User: The target is a putative lumazine-binding protein from Palleronia, possibly just one domain of it.

Target sequence: MGAEDAARATLEQFIDATARRDLSLMRSLFHADAAFSGRLGQREVVGSIYPFFDHLAQNEVYSTYAARIVALSAAPGCAGARLEQRELFGATWDTFLHLRDGPEGWQITAMLSCPRA

Starting nanobody, numbered sequentially like the target: QVQLQESGGGLVQAGGSLRLSCAASERISDFGAVGWFRQGPGKEREFAAAITAVLGGTYYADSVKGRFTISRDNDKNTVYLQMNSLKPDDTAVYYCAASGWYSGSLIGRLEFYDYWGQGTQVTVSS

Backbone model:
């Protein structure tokens, strides 16, 4: 499985964990020191990933949620992706992710989440 | 631009088997999901089976679970539907469909799929 395919597999797990609000799976997809920036509810966040996990734990994800990979660029051991996520926390999002291959497999190291109007 | 071509349909006696193929003009891994729908005489088009393109997660309608198996061959850009223990009620036009979207809860809905093949007829005689 090449880097692009491995990154897509991680992104599919991220999407599934979002849809099912599977916090255990979601946490396992991220590096322990992963970063987050973007909007969570009414507040802007620049820091660690943990406020995002808290937000997912506190807000519903409805059965109308869907996502698509808008762009994926992979190199040996790393990747960057842009997702479109619809029907999530009352909005549609552009979500940017950085991924790397490490000792525990591919993990997300950074997430930037931007709402669309 | 995306083209899906079904093959493998035909006439088979009840209890028999058929294998349907869906060849895609693009890599199967470039879609979020690929699936099969069917439309029997006088019925609405309904979900049969789907597979997620990279992780290979499989989903089945209750009416075919245990008898149908969806699989893929990424080298050939092809998705297969192995249909065993066929019944007259399985008589339908079978459509291959693909979606650029990922959703486990929507994977069985017609509206989730963006691209459709022209269909292949399966007829199961008693």
């Amino acid at each position: 499985m090449g880097a692009e395919d491995a990154a897509r597999a991680t992104l599919e797990q991220f999407i599934d964990a979002t849809a099912r609000r599977d916090l255990s799976l979601m946490r396992s997809l991220f590096h322990a020191d992963a970063a987050f920036s973007g909007r969570l509810g009414q507040r802007e966040v620049v820091g660690s990933i943990y406020p995002f996990f808290d937000h997912l734990a506190q807000n519903e994800v409805y059965s109308t949620y869907a996502a698509r990979i808008v762009a994926l660029s992979a190199a040996p051991g790393c990747a960057g992706a842009r997702l479109e996520q619809r029907e999530l926390f009352g909005a549609t999002w552009d979500t940017f992710l950085h991924l790397r291959d490490g000792p525990e497999g591919w993990q997300i190291t950074a997430m930037l989440s931007c709402p669309r109007a | 631009q995306v083209q899906l071509q079904e093959s493998g349909g035909g006439l088979v006696q009840a209890g028999g088997s058929l294998r349907l193929s869906c060849a895609a003009s693009e890599r199967i891994s470039d879609f979020g999901a690929v699936g099969w729908f069917r439309q029997g005489p006088g019925k609405e088009r309904e979900f049969a089976a789907a597979i997620t393109a990279v992780l290979g997660g499989t989903y089945y309608a209750d009416s075919v679970k245990g008898r149908f198996t969806i699989s893929r061959d990424n080298d050939k850009n092809t998705v297969y539907l192995q249909m065993n223990s066929l019944k007259p009620d399985d008589t339908a036009v079978y459509y291959c469909a693909a979606s650029g979207w990922y959703s486990g809860s929507l994977i069985g809905r017609l509206e989730f799929y963006d691209y459709w093949g022209q269909g292949t007829q399966v007829t199961v005689s008693s």

The structures and outcomes here are all computed, with no measured affinities behind them.

The first round changes the binder's T to S at position 52 and L to F at position 106. What happens?

Advisor: The pair comes out behind the starting design in the prediction. Binder T52 in CDR2 only grazes target E12, while L106 in CDR3 rests against target T64. The variant has no reliable pose, so its new contacts are unknown.

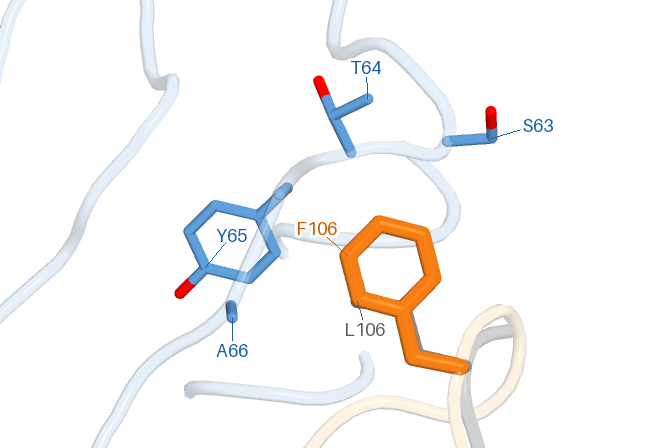
L to F at binder position 106 near target S63 to A66, with the old side chain gray, the new one orange and target residues blue. Throughout, dashed lines are the polar contacts of just the one model drawn; the text follows the consensus of the predictions, so the two can differ.

User: What about S to L at position 29 and D to W at position 30?

Advisor: Together they are predicted to be harmful. In CDR1, S29 brushes target D5 and R8, and D30 forms a salt bridge with R8 despite lying near the like-charged target E4. Tryptophan cannot keep that bridge, a plausible cost, though the variant's placement is uncertain.

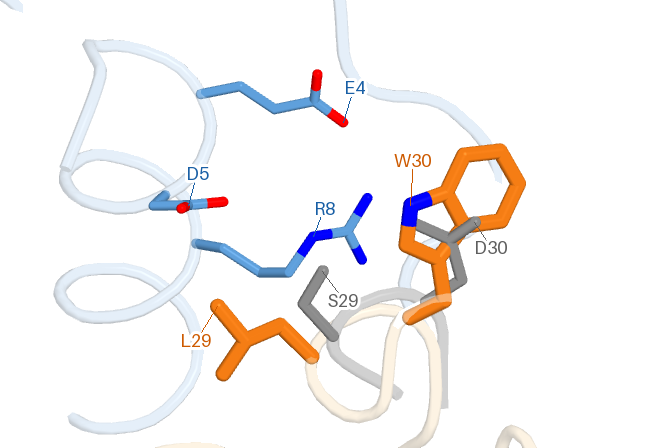
D to W at position 30 and S to L at position 29, beside target E4, D5 and R8.

User: And D to Q at position 30 with W to Y at position 101?

Advisor: This also falls behind in the prediction, without a dependable pose. Glutamine removes the charge that pairs with target R8. Tyrosine replaces a broad CDR3 ring lying across target strand residues A66, A67, R68, E84 and R86. Either substitution could be responsible.

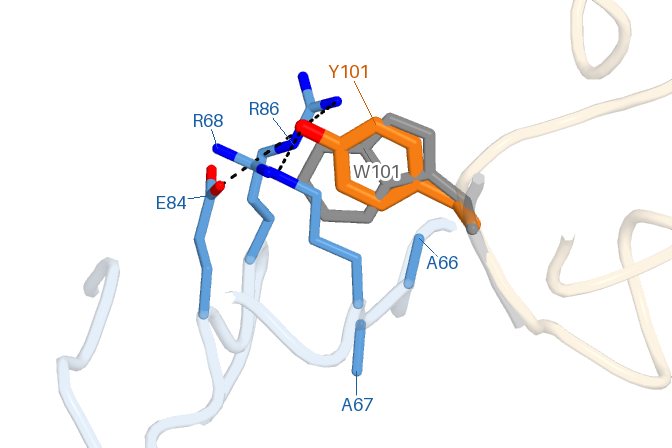
W to Y at position 101, with target A66 to R68, E84 and R86.

User: How do V to M at position 34 and W to F at position 101 fare?

Advisor: They are predicted to be harmless, ranking about level, and the start remains the incumbent. Position 34 in CDR1 makes no lasting target contact with either residue. F101 covers the same target residues as tryptophan, suggesting that a smaller flat ring can serve, although binder Y102 loses contact with target I69.

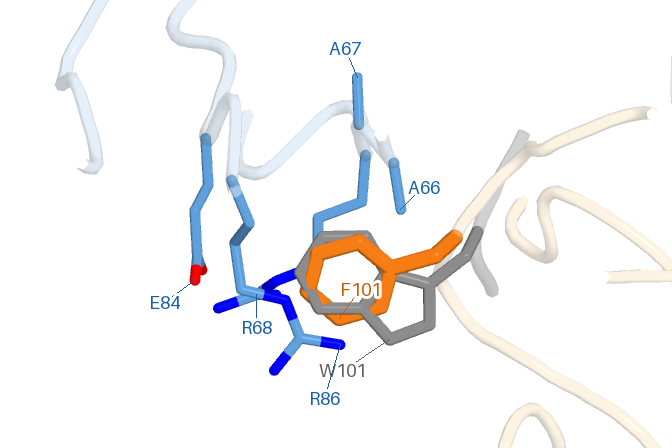
W to F at position 101, with target A66 to R68, E84 and R86.

User: Next are W to I at position 101 and Y to V at position 102.

Advisor: The prediction puts this variant behind. Besides W101's strand contacts, the incumbent has Y102 against target E12, I15 and I69, with a hydrogen bond to E12 and a backbone-to-backbone bond with A67. Removing both rings may leave too little packing surface, but no trustworthy pose is available to check.

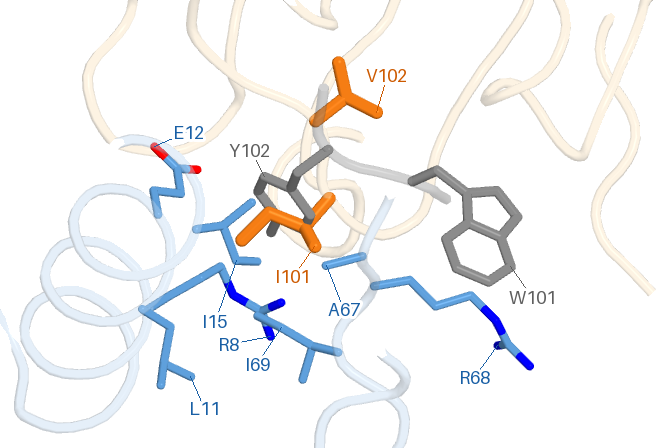
W to I at position 101 and Y to V at position 102, near target E12, I15 and A67 to I69.

User: What of S to L at position 103 with L to F at position 106?

Advisor: That combination is predicted to be harmful, and its pose is unresolved. Binder S103 in CDR3 touches target A66 and hydrogen-bonds to the backbone of target Y65, which leucine's side chain cannot do. F106 has now appeared in two losing pairs, but never alone.

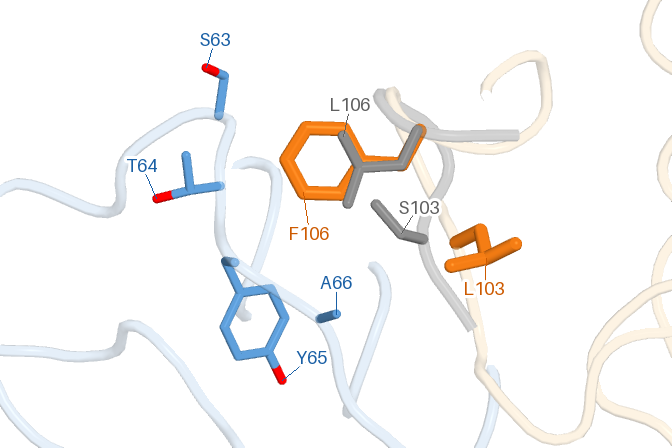
L to F at position 106 and S to L at position 103, along target S63 to A66.

User: Suppose the substitutions are W to F at position 101 and Y to I at position 102?

Advisor: The prediction calls them harmless, with no real gain, so neither is kept. F101 again covers the strands. I102 retains packing with target E12 and I15 and the backbone bond to A67. The side-chain bond to E12, the I69 contact and binder S105's bond to target S63 all go, so they seem dispensable here.

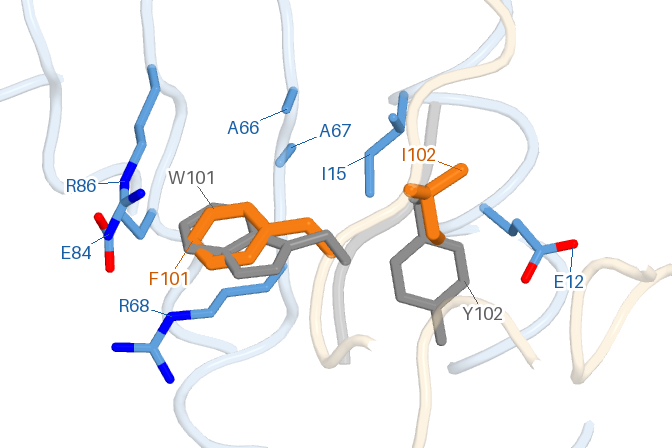
Y to I at position 102 and W to F at position 101, with target E12, I15, A66 to R68, E84 and R86.

User: And Y to M at position 102 plus S to W at position 103?

Advisor: These come out behind in the prediction, with no clear placement on the target. Since position 102 can do without tyrosine, suspicion leans toward exchanging serine's bond to target Y65 for a bulky ring. Methionine may contribute too.

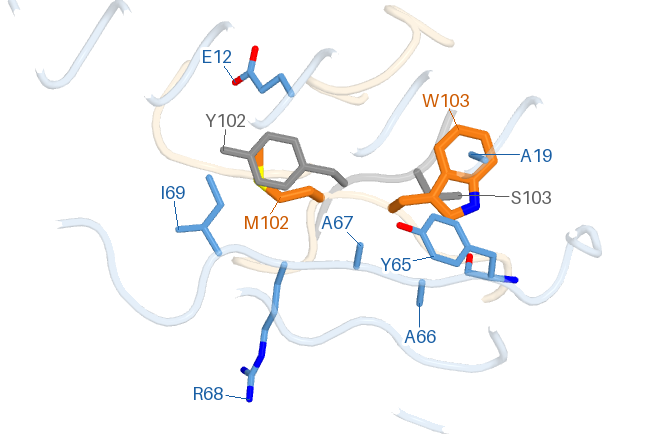
Y to M at position 102 and S to W at position 103, near target E12, A19 and Y65 to I69.

User: What happens with G to L at position 32 and G to R at position 57?

Advisor: This pair comes out ahead in the prediction and becomes the incumbent. Neither glycine has a steady target contact. L32 in CDR1 now lightly touches target I15, A67, R68 and I69. R57 in CDR2 packs against target D16 and forms a salt bridge with it, despite the nearby positive target R20.

Binder Y102 gains packing and a hydrogen bond with D16 while losing packing with E12 and I69, and binder L106 leaves target T64. Engaging the acidic D16 is a likely benefit, though the two substitutions cannot be credited separately.

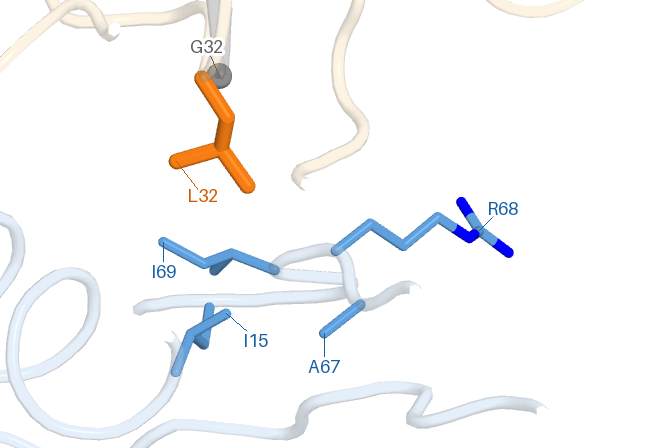
G to L at position 32, with target I15 and A67 to I69.

User: From there, what about L to I at position 32 and R to K at position 57?

Advisor: Conservative as they are, they are predicted to be harmful. I32 grazes only target I69. K57 keeps the salt bridge to target D16 but loses arginine's packing against it, suggesting that shape matters as well as charge.

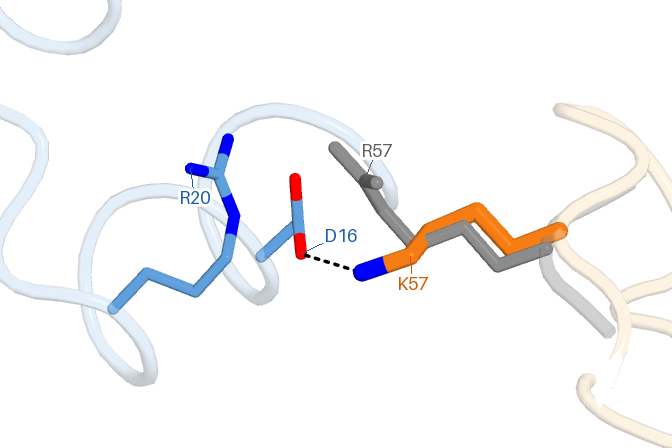
R to K at position 57, with target D16 and R20.

User: How about G to Y at position 100 and W to D at position 101?

Advisor: The variant lands behind the incumbent in the prediction and cannot be placed with confidence. G100 in CDR3 skims target A67, R68 and I69, where a ring might be crowded. Aspartate at 101 could in principle pair with the target's arginines, but it gives up the broad packing surface.

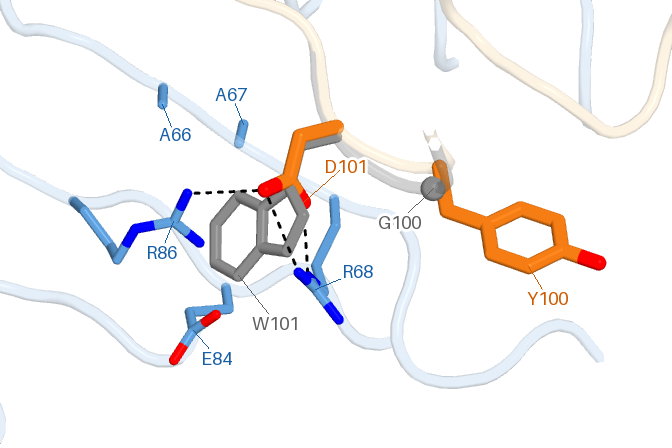
W to D at position 101 and G to Y at position 100, with target A66 to R68, E84 and R86.

User: And D to Y at position 30 with L to E at position 32?

Advisor: These are predicted to be very harmful. Tyrosine forfeits the salt bridge with target R8, and glutamate puts a charge where leucine approaches the nonpolar target I15 and I69. Both are plausible costs, though the modelled pose is too uncertain to confirm either.

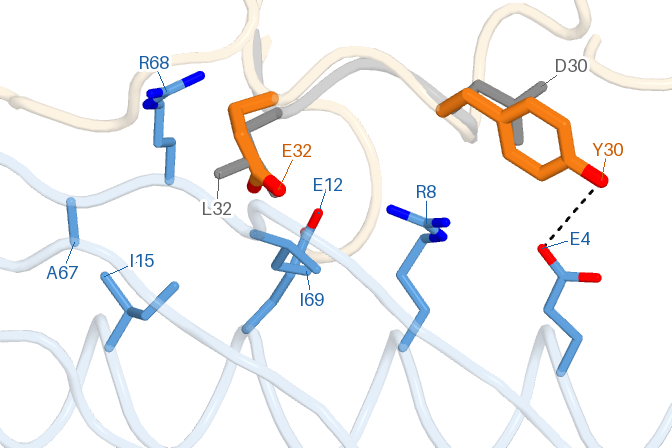
L to E at position 32 and D to Y at position 30, near target E4, R8, E12, I15 and I69.

User: What about V to R at position 54 and W to R at position 101?

Advisor: They come out far behind in the prediction, with no credible pose. V54 in CDR2 sits against target A9 and E12, its backbone hydrogen-bonded to E12, and arginine may be too long there. At 101, arginine would bring positive charge toward target R68 and R86.

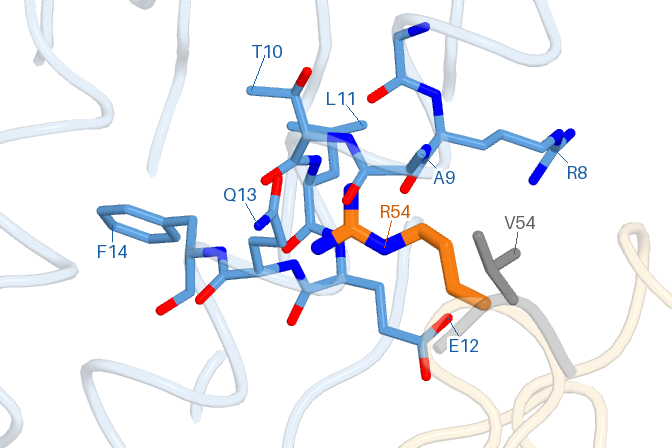
V to R at position 54, laid onto the earlier design's pose beside target A7 to F14.

User: Now take S to T at position 29 and R to D at position 57.

Advisor: The predicted effect is harmful. T29 brushes target D5 and R8 just as serine does. D57, however, holds no steady target contact, and binder T52 loses a hydrogen bond it makes to target E12 in the incumbent. The likely cause is the charge reversal, which removes the salt bridge to target D16.

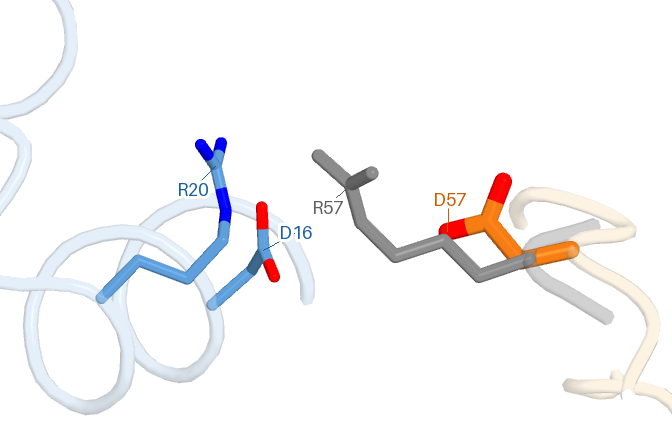
R to D at position 57, with target D16 and R20.

User: What do L to Q at position 32 and L to T at position 55 do?

Advisor: They put the design behind in the prediction and leave its pose in doubt. L55 in CDR2 lies along target helix residues E12, Q13 and D16, with a backbone bond to E12. Threonine has less reach, and glutamine makes position 32 polar near target I15, so either might weaken packing.

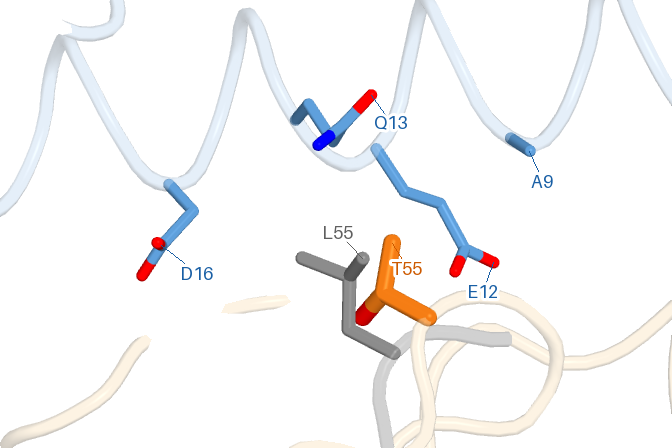
L to T at position 55, with target A9, E12, Q13 and D16.

User: And R to V at position 57 with W to L at position 101?

Advisor: The prediction has this pair far behind. Valine cannot form the salt bridge with target D16, and leucine lacks a flat ring to lay over the strands. Disturbing both patches together may explain the large drop, but the new contacts cannot be read reliably.

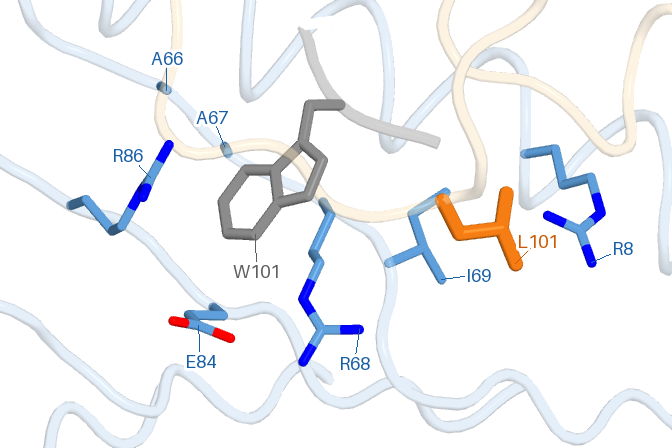
W to L at position 101, laid onto the earlier design's pose near target A66 to I69, E84 and R86.

User: How do V to A at position 54 and G to L at position 104 turn out?

Advisor: They are predicted to be helpful, and both enter the incumbent. A54 gives up contact with target A9 but keeps its packing and backbone bond with E12. In CDR3, L104 reaches target A19, where glycine has no steady contact. That added nonpolar contact may account for the gain, though the smaller residue at 54 could also help.

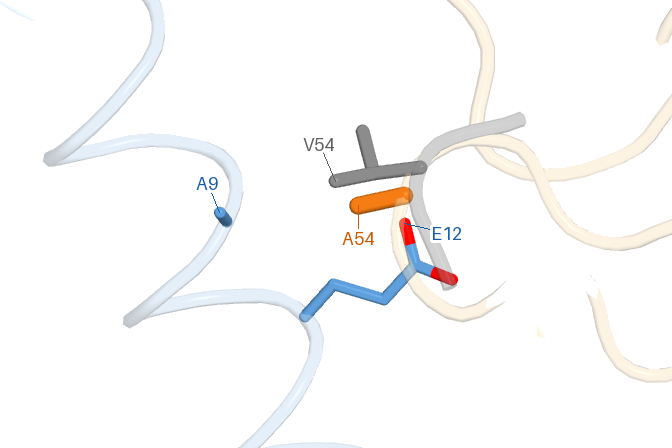
V to A at position 54, with target A9 and E12.

User: What about A to S at position 33 and L to R at position 55?

Advisor: This pair comes out ahead in the prediction and is carried forward. Position 33 in CDR1 stays clear of the target before and after. Leucine at 55 contacts target E12 and D16, whereas arginine lies against D16 and L25, losing the backbone bond to E12. Binder A53 now packs against E12, and A54 gains contact with D16 while losing its own bond to E12. No salt bridge appears for R55, so rearranged CDR2 packing is a possible explanation.

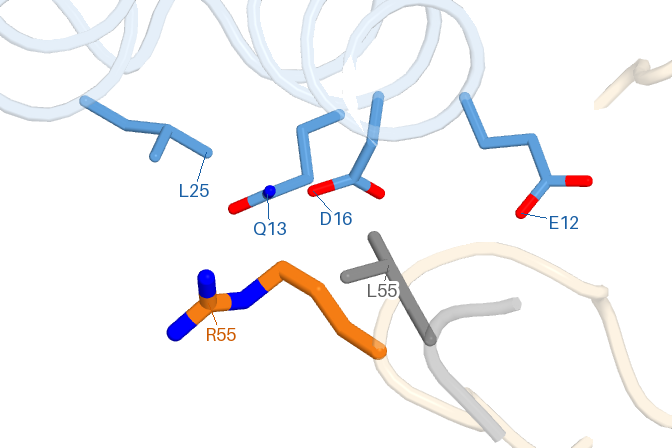
L to R at position 55, with target E12, Q13, D16 and L25.

User: Which design is best overall, and what does this target want from a binder?

Advisor: The latest incumbent is best. It comes out far ahead of the start in the prediction, with a moderately confident interface, and carries L32, S33, A54, R55, R57 and L104.

Final sequence: QVQLQESGGGLVQAGGSLRLSCAASERISDFLSVGWFRQGPGKEREFAAAITAARGRTYYADSVKGRFTISRDNDKNTVYLQMNSLKPDDTAVYYCAASGWYSLSLIGRLEFYDYWGQGTQVTVSS

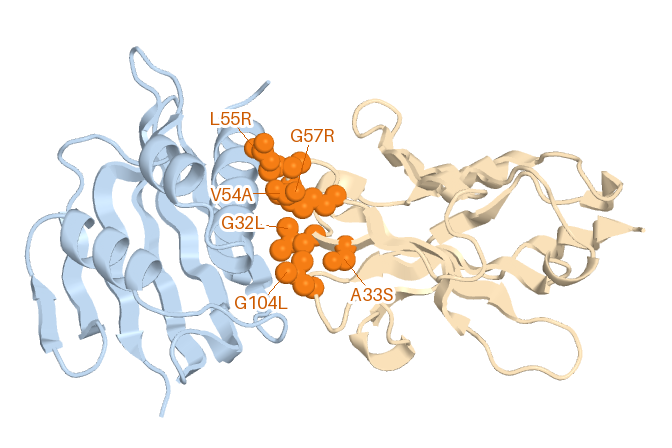
The final complex, with the target pale blue, the binder pale orange and side chains that differ from the start as orange spheres.

On the target's strands, the predictions favor a flat hydrophobic ring, W or F, at binder position 101, covering A66 to R68, E84 and R86. Binder Y102 adds a backbone bond to A67 and contacts with I15, D16 and A19, and isoleucine is tolerated there in the starting background. Small serines at 103 and 105 bond to the backbone of target Y65 and S63.

On the target's helices, they favor complementary charge and close packing. Binder R27 pairs with D5, D30 with R8, and R57 with D16. Binder L32 and alanines 53 and 54 meet E12, the long R55 reaches L25, and L104 covers A19.

Because every round pairs two substitutions, the cautions are inferences. The predictions argue against losing the acid at binder position 30 or the arginine at 57, polar residues at 32, nonaromatic residues at 101, and added bulk at 54, 100, 103 or 106.